# Side-chain choices in a minibinder against a bacterial B3/B4 domain

The target was a bacterial B3/B4 tRNA-binding domain-containing protein.

Target sequence: MDFFVNEAGDTAKCSIGILVMENIQSVSSEDKLMLVKQEFEDTIRSKYGQATRGELKALHPMDAYVSYYKKFGYTYHVLPQLESVIKGKTIPSGLPLVEAMFMAELKNMLLTASHDLDKIKAPLSLKISTGSESFTTLNGHNVKTIPCDIMIADQEAVISTILRGPDMRTAITEHTTRVIYTVYAPFGVEEQLVCEHLRDIESYVRILSEESVACLNQFIK

Starting minibinder sequence: MTFDINAFLFTDEGEEHLFVKIQSSEGYVAFLIFKIKDDGSLKVTEAPFYSDLEVEVKMLNDDGEFRVTINGEPFEITADIGFSD

Modelled complex:
């Protein structure tokens, strides 16, 4: 039995990147990514400081996600996050494993979710939501999926959707030692970008926890 | 626990939006995106939280001032002017 099944097939027009990191040890209160984050923030401001919103929306692969979100009347949240950093704000310092994801998302513009692998009821499946599915998001609110949105579910429930984000049941905590990162790659996002993105996340996680290991690294069409 | 709250207004497809980022001293992070309706009410369009913070946002005036209530504690903030398309 495969760990991940594309139940939507070609209809979803979306591939998935998967990275599993294991043997994550307790991360100290010291922010080990702080200097890397500061250097990256400066790089963003140097590179995009004079960019218009139209130019930012047209960047590849930003444009693929902006196009997806626009079909539903939504704004791709990585765009305003990038804009806020351009204007001098910092990348959030939260749970370290989530911070690694935020840095990679702003660098590569690829929509990513993170989950505590010990809370996942494998296998995972890619599905097209009907709008009747419900789950509890990270903020504790029970929501319904949006019709025609792409989602990932485990055997128990939805764990993320493109438009609603990740669930609370599988949330990363300070005690997480096994993490799965999932990358939604809708039409127009090529495999090489996903592979590079997953390598960046792996490198950030290894900075946080030197003994951590990548146990799965896959692109699934 | 203390909070760092950043917000900025942006226009997307001719509609005004508010982006709110909340970061707590204990490592909780919340992002919210709202459409600002003609009557000044806010509609959540995207809220990828990485915490269980209870967050409400209200527009106080047309000058970019908002009340952000986190777990019942109110904060008044002024949103930065962001990007338009």
């Amino acid at each position: 039995m495969d760990f991940f099944v594309n139940e939507a097939g070609d209809t979803a027009k979306c591939s998935i990147g998967i990275l599993v990191m294991e043997n994550i040890q307790s991360v100290s209160s010291e922010d080990k990514l702080m200097l890397v984050k500061q250097e990256f923030e400066d790089t963003i401001r140097s590179k995009y400081g004079q960019a218009t919103r139209g130019e930012l929306k047209a960047l590849h692969p930003m444009d693929a996600y902006v196009s997806y979100y626009k079909k539903f009347g939504y704004t791709y949240h990585v765009l305003p996050q990038l804009e806020s950093v351009i204007k001098g704000k910092t990348i959030p310092s939260g749970l370290p494993l989530v911070e690694a994801m935020f840095m990679a998302e702003l660098k590569n513009m690829l929509l990513t979710a993170s989950h505590d692998l010990d809370k996942i009821k494998a296998p995972l499946s890619l599905k097209i939501s009907t709008g009747s599915e419900s789950f509890t998001t990270l903020n504790g609110h029970n929501v319904k999926t949006i019709p025609c949105d792409i989602m990932i579910a485990d055997q128990e429930a939805v764990i993320s959707t493109i438009l609603r984000g990740p669930d609370m049941r599988t949330a990363i905590t300070e005690h997480t030692t096994r993490v799965i990162y999932t990358v939604y790659a809708p039409f127009g996002v090529e495999e090489q970008l996903v592979c590079e993105h997953l390598r960046d996340i792996e490198s950030y996680v290894r900075i946080l926890s030197e003994e951590s290991v990548a146990c799965l690294n896959q692109f699934i069409k | 626990m203390t909070f760092d709250i950043n917000a900025f207004l942006f226009t997307d497809e001719g509609e005004e939006h508010l982006f709110v980022k909340i970061q707590s001293s204990e490592g909780y992070v919340a992002f919210l995106i709202f459409k600002i309706k003609d009557d000044g009410s806010l509609k959540v369009t995207e809220a990828p939280f990485y915490s269980d913070l209870e967050v409400e946002v209200k527009m106080l005036n047309d000058d970019g001032e908002f009340r952000v209530t986190i777990n019942g504690e109110p904060f008044e903030i002024t949103a930065d002017i962001g990007f338009s398309d």

Every structure and outcome described here came from computational prediction, and no affinity was measured.

## The binder's strands and flanking loops

Step 1 combined Asp12Trp with Pro48Leu and was predicted to be severely damaging. Binder Asp12, on the first strand, had formed salt bridges with target Arg53 and Lys57, while loop residue Pro48 had rested on target His77. The variant could not be placed reliably. Tryptophan cannot replace that charge pairing, although either substitution could have been responsible.

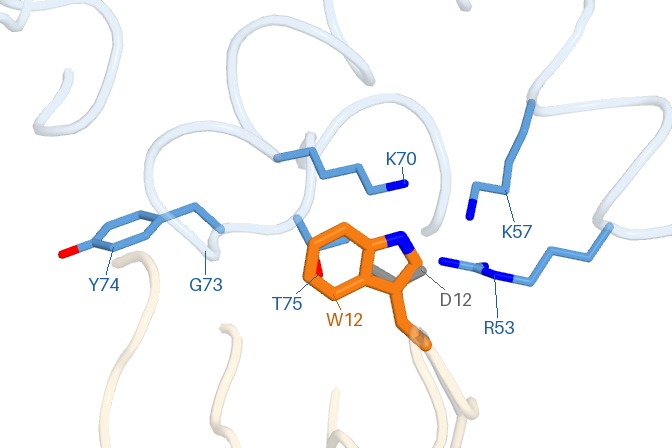
Asp12Trp overlaid on the parent pose near target Arg53 and Lys57, with the old side chain gray, the new one orange and target residues blue. Dashes in these pictures mark polar contacts in a single prediction; only those that persist from model to model count as bonds in the text.

In step 2, Phe19Thr and Asp85Gln were also predicted to be highly damaging. Binder Phe19, on the second strand, had covered target Pro80 and Gln81, and the terminal Asp85 had touched target Arg53 and paired with Lys57. No dependable complex emerged, perhaps because both a broad ring and a complementary charge were removed.

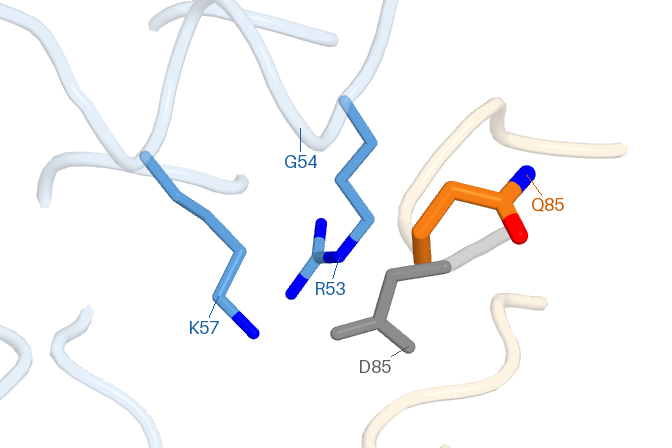
Asp85Gln overlaid on the parent pose beside target Arg53, Gly54 and Lys57.

Asn6Gln with Phe31Ile, in step 3, was predicted to be damaging. Binder Asn6 had lain against target Lys89, and Phe31, on the third strand, had spanned target Gln81, Pro92 and Phe102. Isoleucine may have been too short to bridge that patch, but the variant's placement was uncertain.

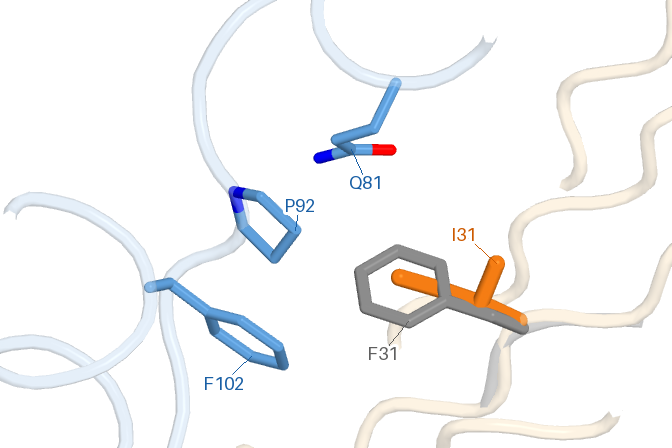
Phe31Ile beside target Gln81, Pro92 and Phe102.

Step 4 introduced Asp12Asn and Ile33Val, a pair predicted to be severely damaging. Asparagine kept the size of binder Asp12 without its charge for target Arg53 and Lys57, while valine shortened a third-strand side chain that had touched target His77. The model gave no trustworthy arrangement from which to read new contacts.

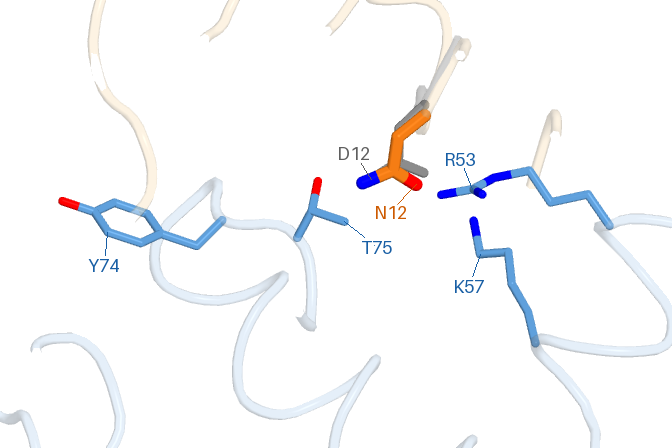
Asp12Asn overlaid on the parent pose near target Arg53 and Lys57.

In step 5, Ile33Val with Glu46Ala was predicted to be strongly advantageous, and the variant became the parent sequence. Binder residue 33 moved its contact from target His77 to Thr75. On the fourth strand, Glu46 had grazed target Leu163, whereas Ala46 lightly met Tyr74, Thr75 and His77. Binder Thr45 gained hydrogen bonds to target Thr75, including one between backbones, although binder Phe10 and Tyr50 lost some packing. The smaller side chains may have let the strand edge approach the target. Because Ile33Val was acceptable here, Asp12Asn looked the likelier cause of the previous result.

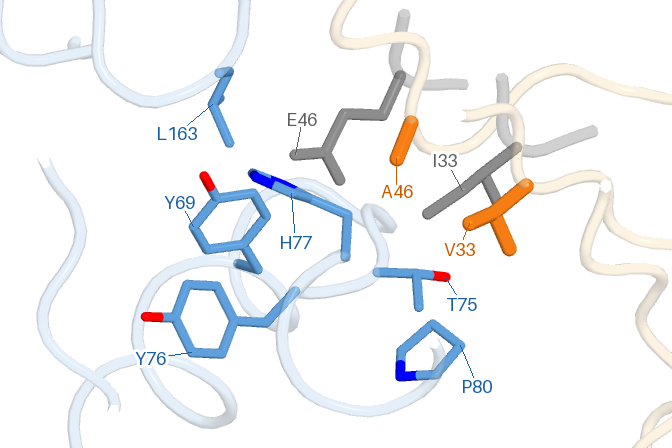
Glu46Ala and Ile33Val near target Thr75, His77 and Leu163.

## Around the target helix from His77 to Lys87

Phe8His and Asp52Pro, in step 6, were predicted to be advantageous and were carried forward. On the binder's first strand, histidine kept the ring's contacts with target Pro80, Glu83 and Ser84, and may have better suited this partly polar surface. Loop residue 52 exchanged packing on target Met168 for light contact with Leu138 and Asn139. Neither substitution was tested alone.

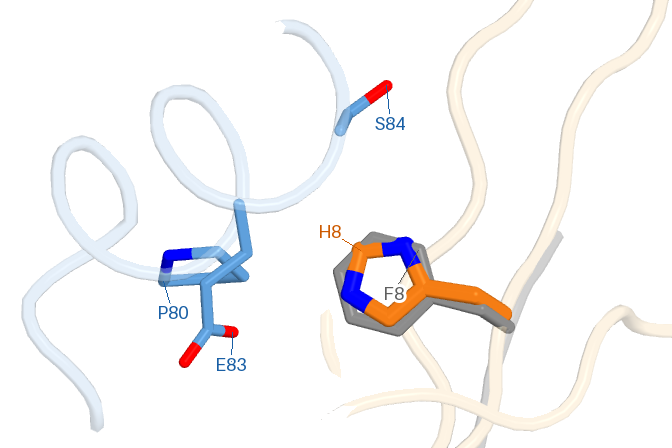
Phe8His against target Pro80, Glu83 and Ser84.

Step 7 paired Phe10Gln with Phe49Lys and was predicted to be highly damaging. Binder Phe10 had packed against target Arg53 and Pro80, but glutamine only brushed Arg53 and Glu83, and binder His8 lost its helix contacts. Lys49 left target Asn139 for other partners, including hydrogen bonds to Tyr69 and the Ile162 backbone. Those gains apparently could not offset the loosened first strand.

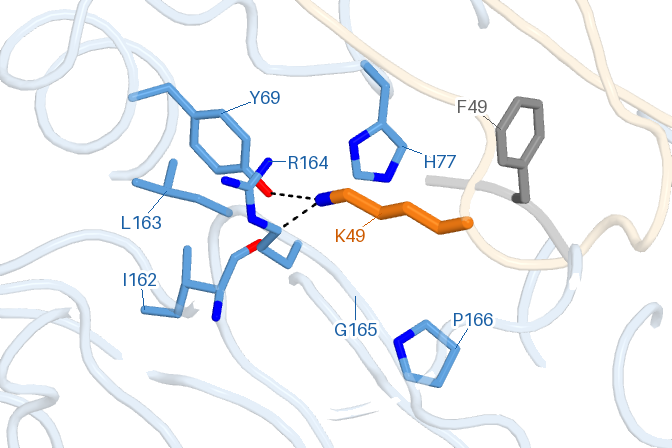
Phe49Lys among target Tyr69, His77, Ile162 and Arg164.

Val29Ile and Phe83Tyr were predicted to be tolerated in step 8, with no appreciable change, so the parent sequence stayed. Binder Ile29 met target Pro92 and Phe102 as valine had. In the terminal loop, Tyr83 retained target Arg53, Glu83 and Lys87 but lost Ile86. Keeping each side chain's general shape probably preserved the fit.

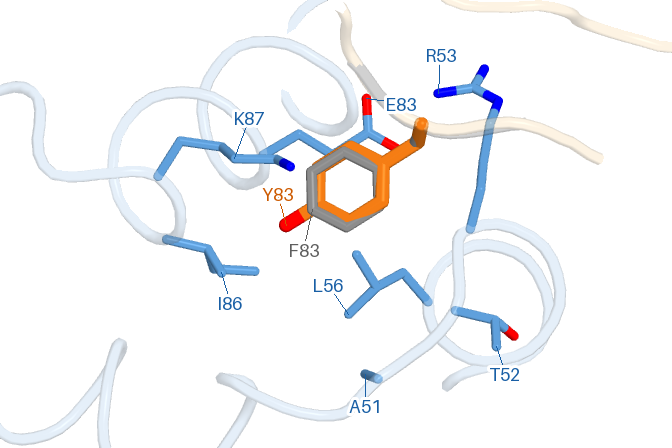
Phe83Tyr beside target Arg53, Glu83, Ile86 and Lys87.

Step 9, Asn6Phe with Asp80Pro, was predicted to be damaging. Binder Phe6 reached target Ser84 as well as Lys89, but proline removed the loop's salt bridge to Lys89 and found no steady partner. Binder His8 and Phe10 both lost target Pro80, suggesting that the added contact did not repay the losses nearby.

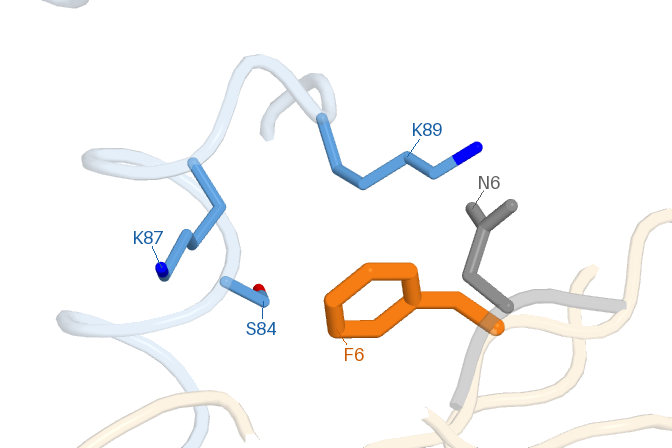
Asn6Phe near target Ser84, Lys87 and Lys89.

For step 10, the prediction was that Thr11Asp with Phe19Ser would be damaging. Binder residue 11 only grazed target Arg53 in either form. Phe19, however, had covered target Pro80, Gln81 and Ser84, and serine scarcely reached Pro80. Loss of the ring was therefore the more plausible cause.

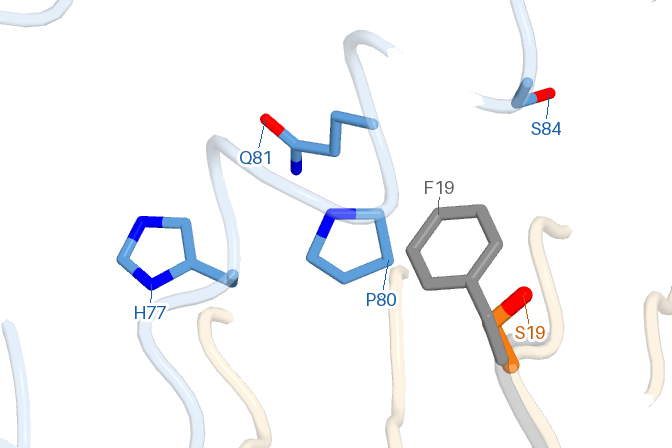
Phe19Ser facing target Pro80, Gln81 and Ser84.

Glu13Lys and Phe83Leu, in step 11, were predicted to be severely damaging. Binder Glu13 had formed a salt bridge from its loop to target Lys70, and Phe83 had lain among target Arg53, Glu83, Ile86 and Lys87. No reliable binding geometry was found. Charge repulsion and a smaller packing surface could both have contributed.

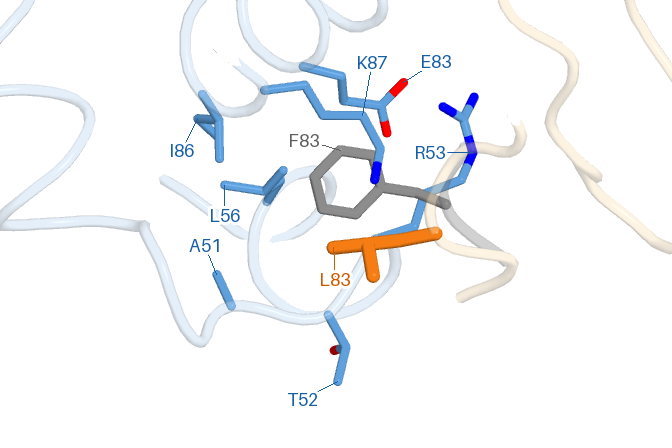
Phe83Leu overlaid on the parent pose among target Arg53, Glu83, Ile86 and Lys87.

Step 12 made His8Gln and Lys21Arg, which were predicted to be tolerated but brought no benefit and were not kept. Binder Gln8 traded the ring's packing for light contact with target Glu83, Ser84 and Lys87. On the second strand, Arg21 preserved lysine's hydrogen bond to the target Thr90 backbone and its contact with Pro92, adding a hydrogen bond to Ser84 and packing against Lys89. The gain and loss may have cancelled.

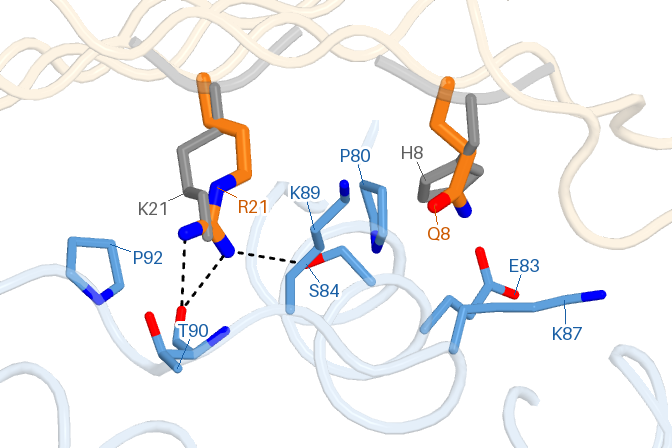
Lys21Arg and His8Gln near target Glu83, Ser84, Thr90 and Pro92.

In step 13, Phe19Thr with Phe83Val was predicted to be highly damaging. Binder Thr19 kept target Pro80 but lost Gln81 and Ser84, and binder His8 and Phe10 both lost target Pro80. Val83 retained the ring's partners and added target Thr52, so its contacts alone did not explain the result. Two small side chains probably covered the helix less fully than two rings.

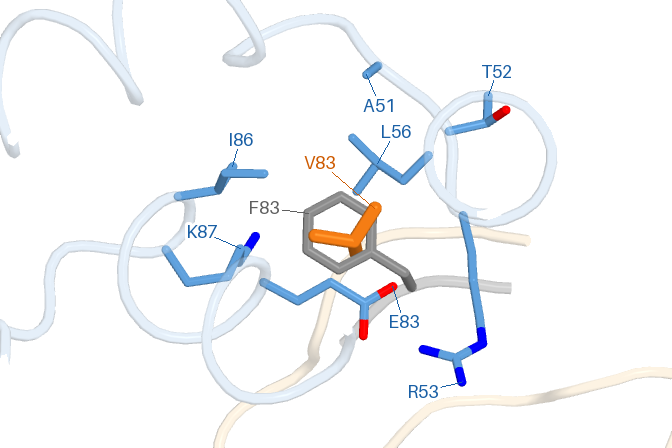
Phe83Val among target Thr52, Arg53, Glu83, Ile86 and Lys87.

## The target loop around Pro92 and the basic patch

Step 14 brought Gln23Asn and Ser51Gly, which were predicted to be advantageous and entered the parent sequence. On the binder's second strand, Asn23 touched target Pro92 and hydrogen-bonded to the Ser93 backbone, just as glutamine had. Loop residue 51 still only skimmed target Leu138 and Asn139. The contacts left this improvement unexplained.

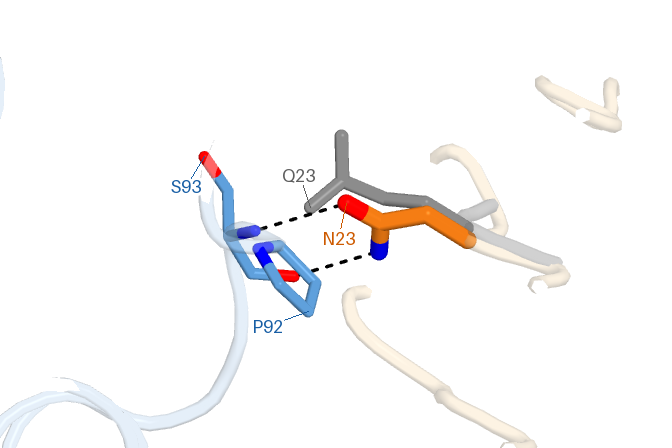
Gln23Asn beside target Pro92 and Ser93.

Gly27Ile with Phe31Met was predicted to be severely damaging in step 15. Binder Gly27 had sat lightly against target Ser93, Gly94 and Leu95, while Phe31 had contacted target His77, Gln81, Pro92 and Phe102. The variant had no convincing placement. Isoleucine may have crowded the target loop, and flexible methionine may have substituted poorly for a flat ring.

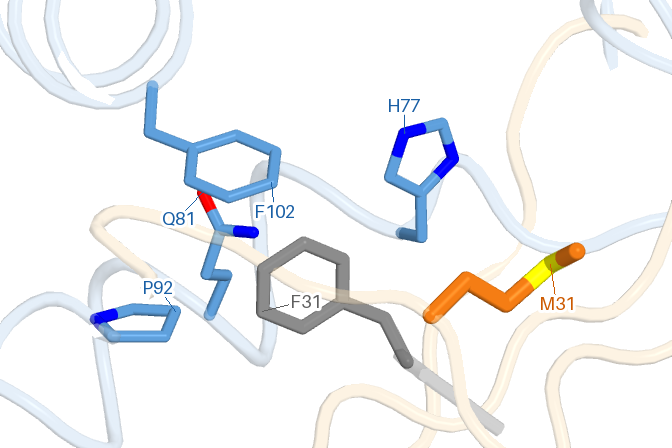
Phe31Met overlaid on the parent pose near target His77, Gln81, Pro92 and Phe102.

Step 16 combined Phe10Leu and Glu13Asn and was predicted to be highly damaging. It removed the binder ring that had met target Arg53 and Pro80, along with the charge that had paired with target Lys70. Either loss might have mattered, and the modelled complex was too uncertain to distinguish them.

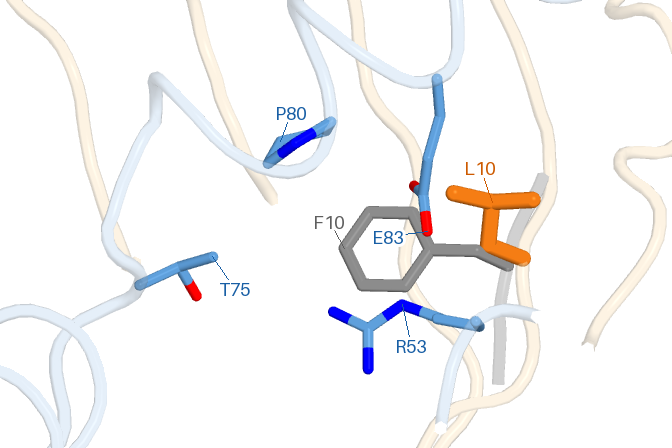
Phe10Leu overlaid on the parent pose near target Arg53 and Pro80.

In step 17, Asn23Lys and Gly51Phe were predicted to be damaging. Binder Lys23 touched target Ser93 but lost the backbone hydrogen bond and the Pro92 contact. Phe51 reached target Leu95, whereas glycine had lain near Leu138 and Asn139. The new nonpolar contact apparently did not compensate.

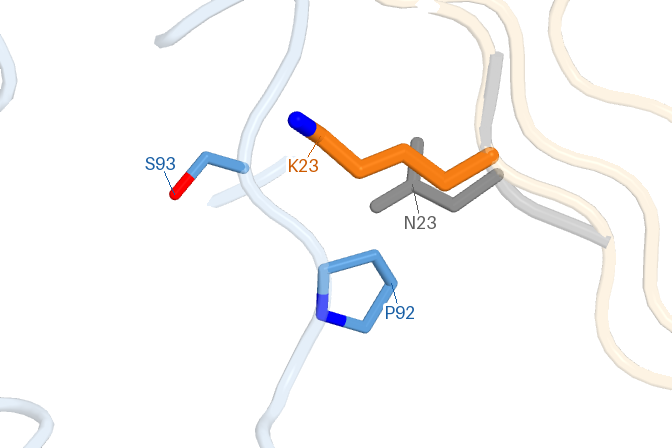
Asn23Lys beside target Pro92 and Ser93.

## The interface as a whole

The best design was the parent sequence from step 14, carrying Phe8His, Gln23Asn, Ile33Val, Glu46Ala, Ser51Gly and Asp52Pro. Together these were predicted to be strongly advantageous over the start.

Its sequence: MTFDINAHLFTDEGEEHLFVKINSSEGYVAFLVFKIKDDGSLKVTAAPFYGPLEVEVKMLNDDGEFRVTINGEPFEITADIGFSD

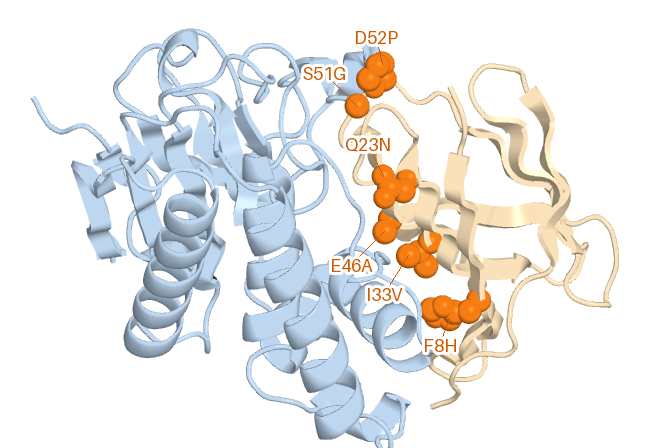
The whole final complex, with the target pale blue, the binder pale orange and side chains that differ from the start as orange spheres.

Because substitutions came in pairs, preferences at single positions remained inferences. The predictions favored aromatic rings at binder positions 10, 19, 31 and 83, along the target helix from His77 to Lys87 and its neighbors, with tyrosine tolerated at 83. They also favored acidic residues at binder positions 12, 13, 80 and 85, facing the target's Arg53, Lys57, Lys70 and Lys89.

Small side chains at binder positions 33 and 46 accompanied backbone pairing between binder Thr45 and target Thr75. Histidine suited binder position 8, while lysine or arginine at 21 and asparagine at 23 supplied hydrogen bonds to the target backbone around Pro92. The predictions argued against shrinking the four rings, neutralizing or reversing those acidic charges, and adding bulk at binder Gly27 or Gly51.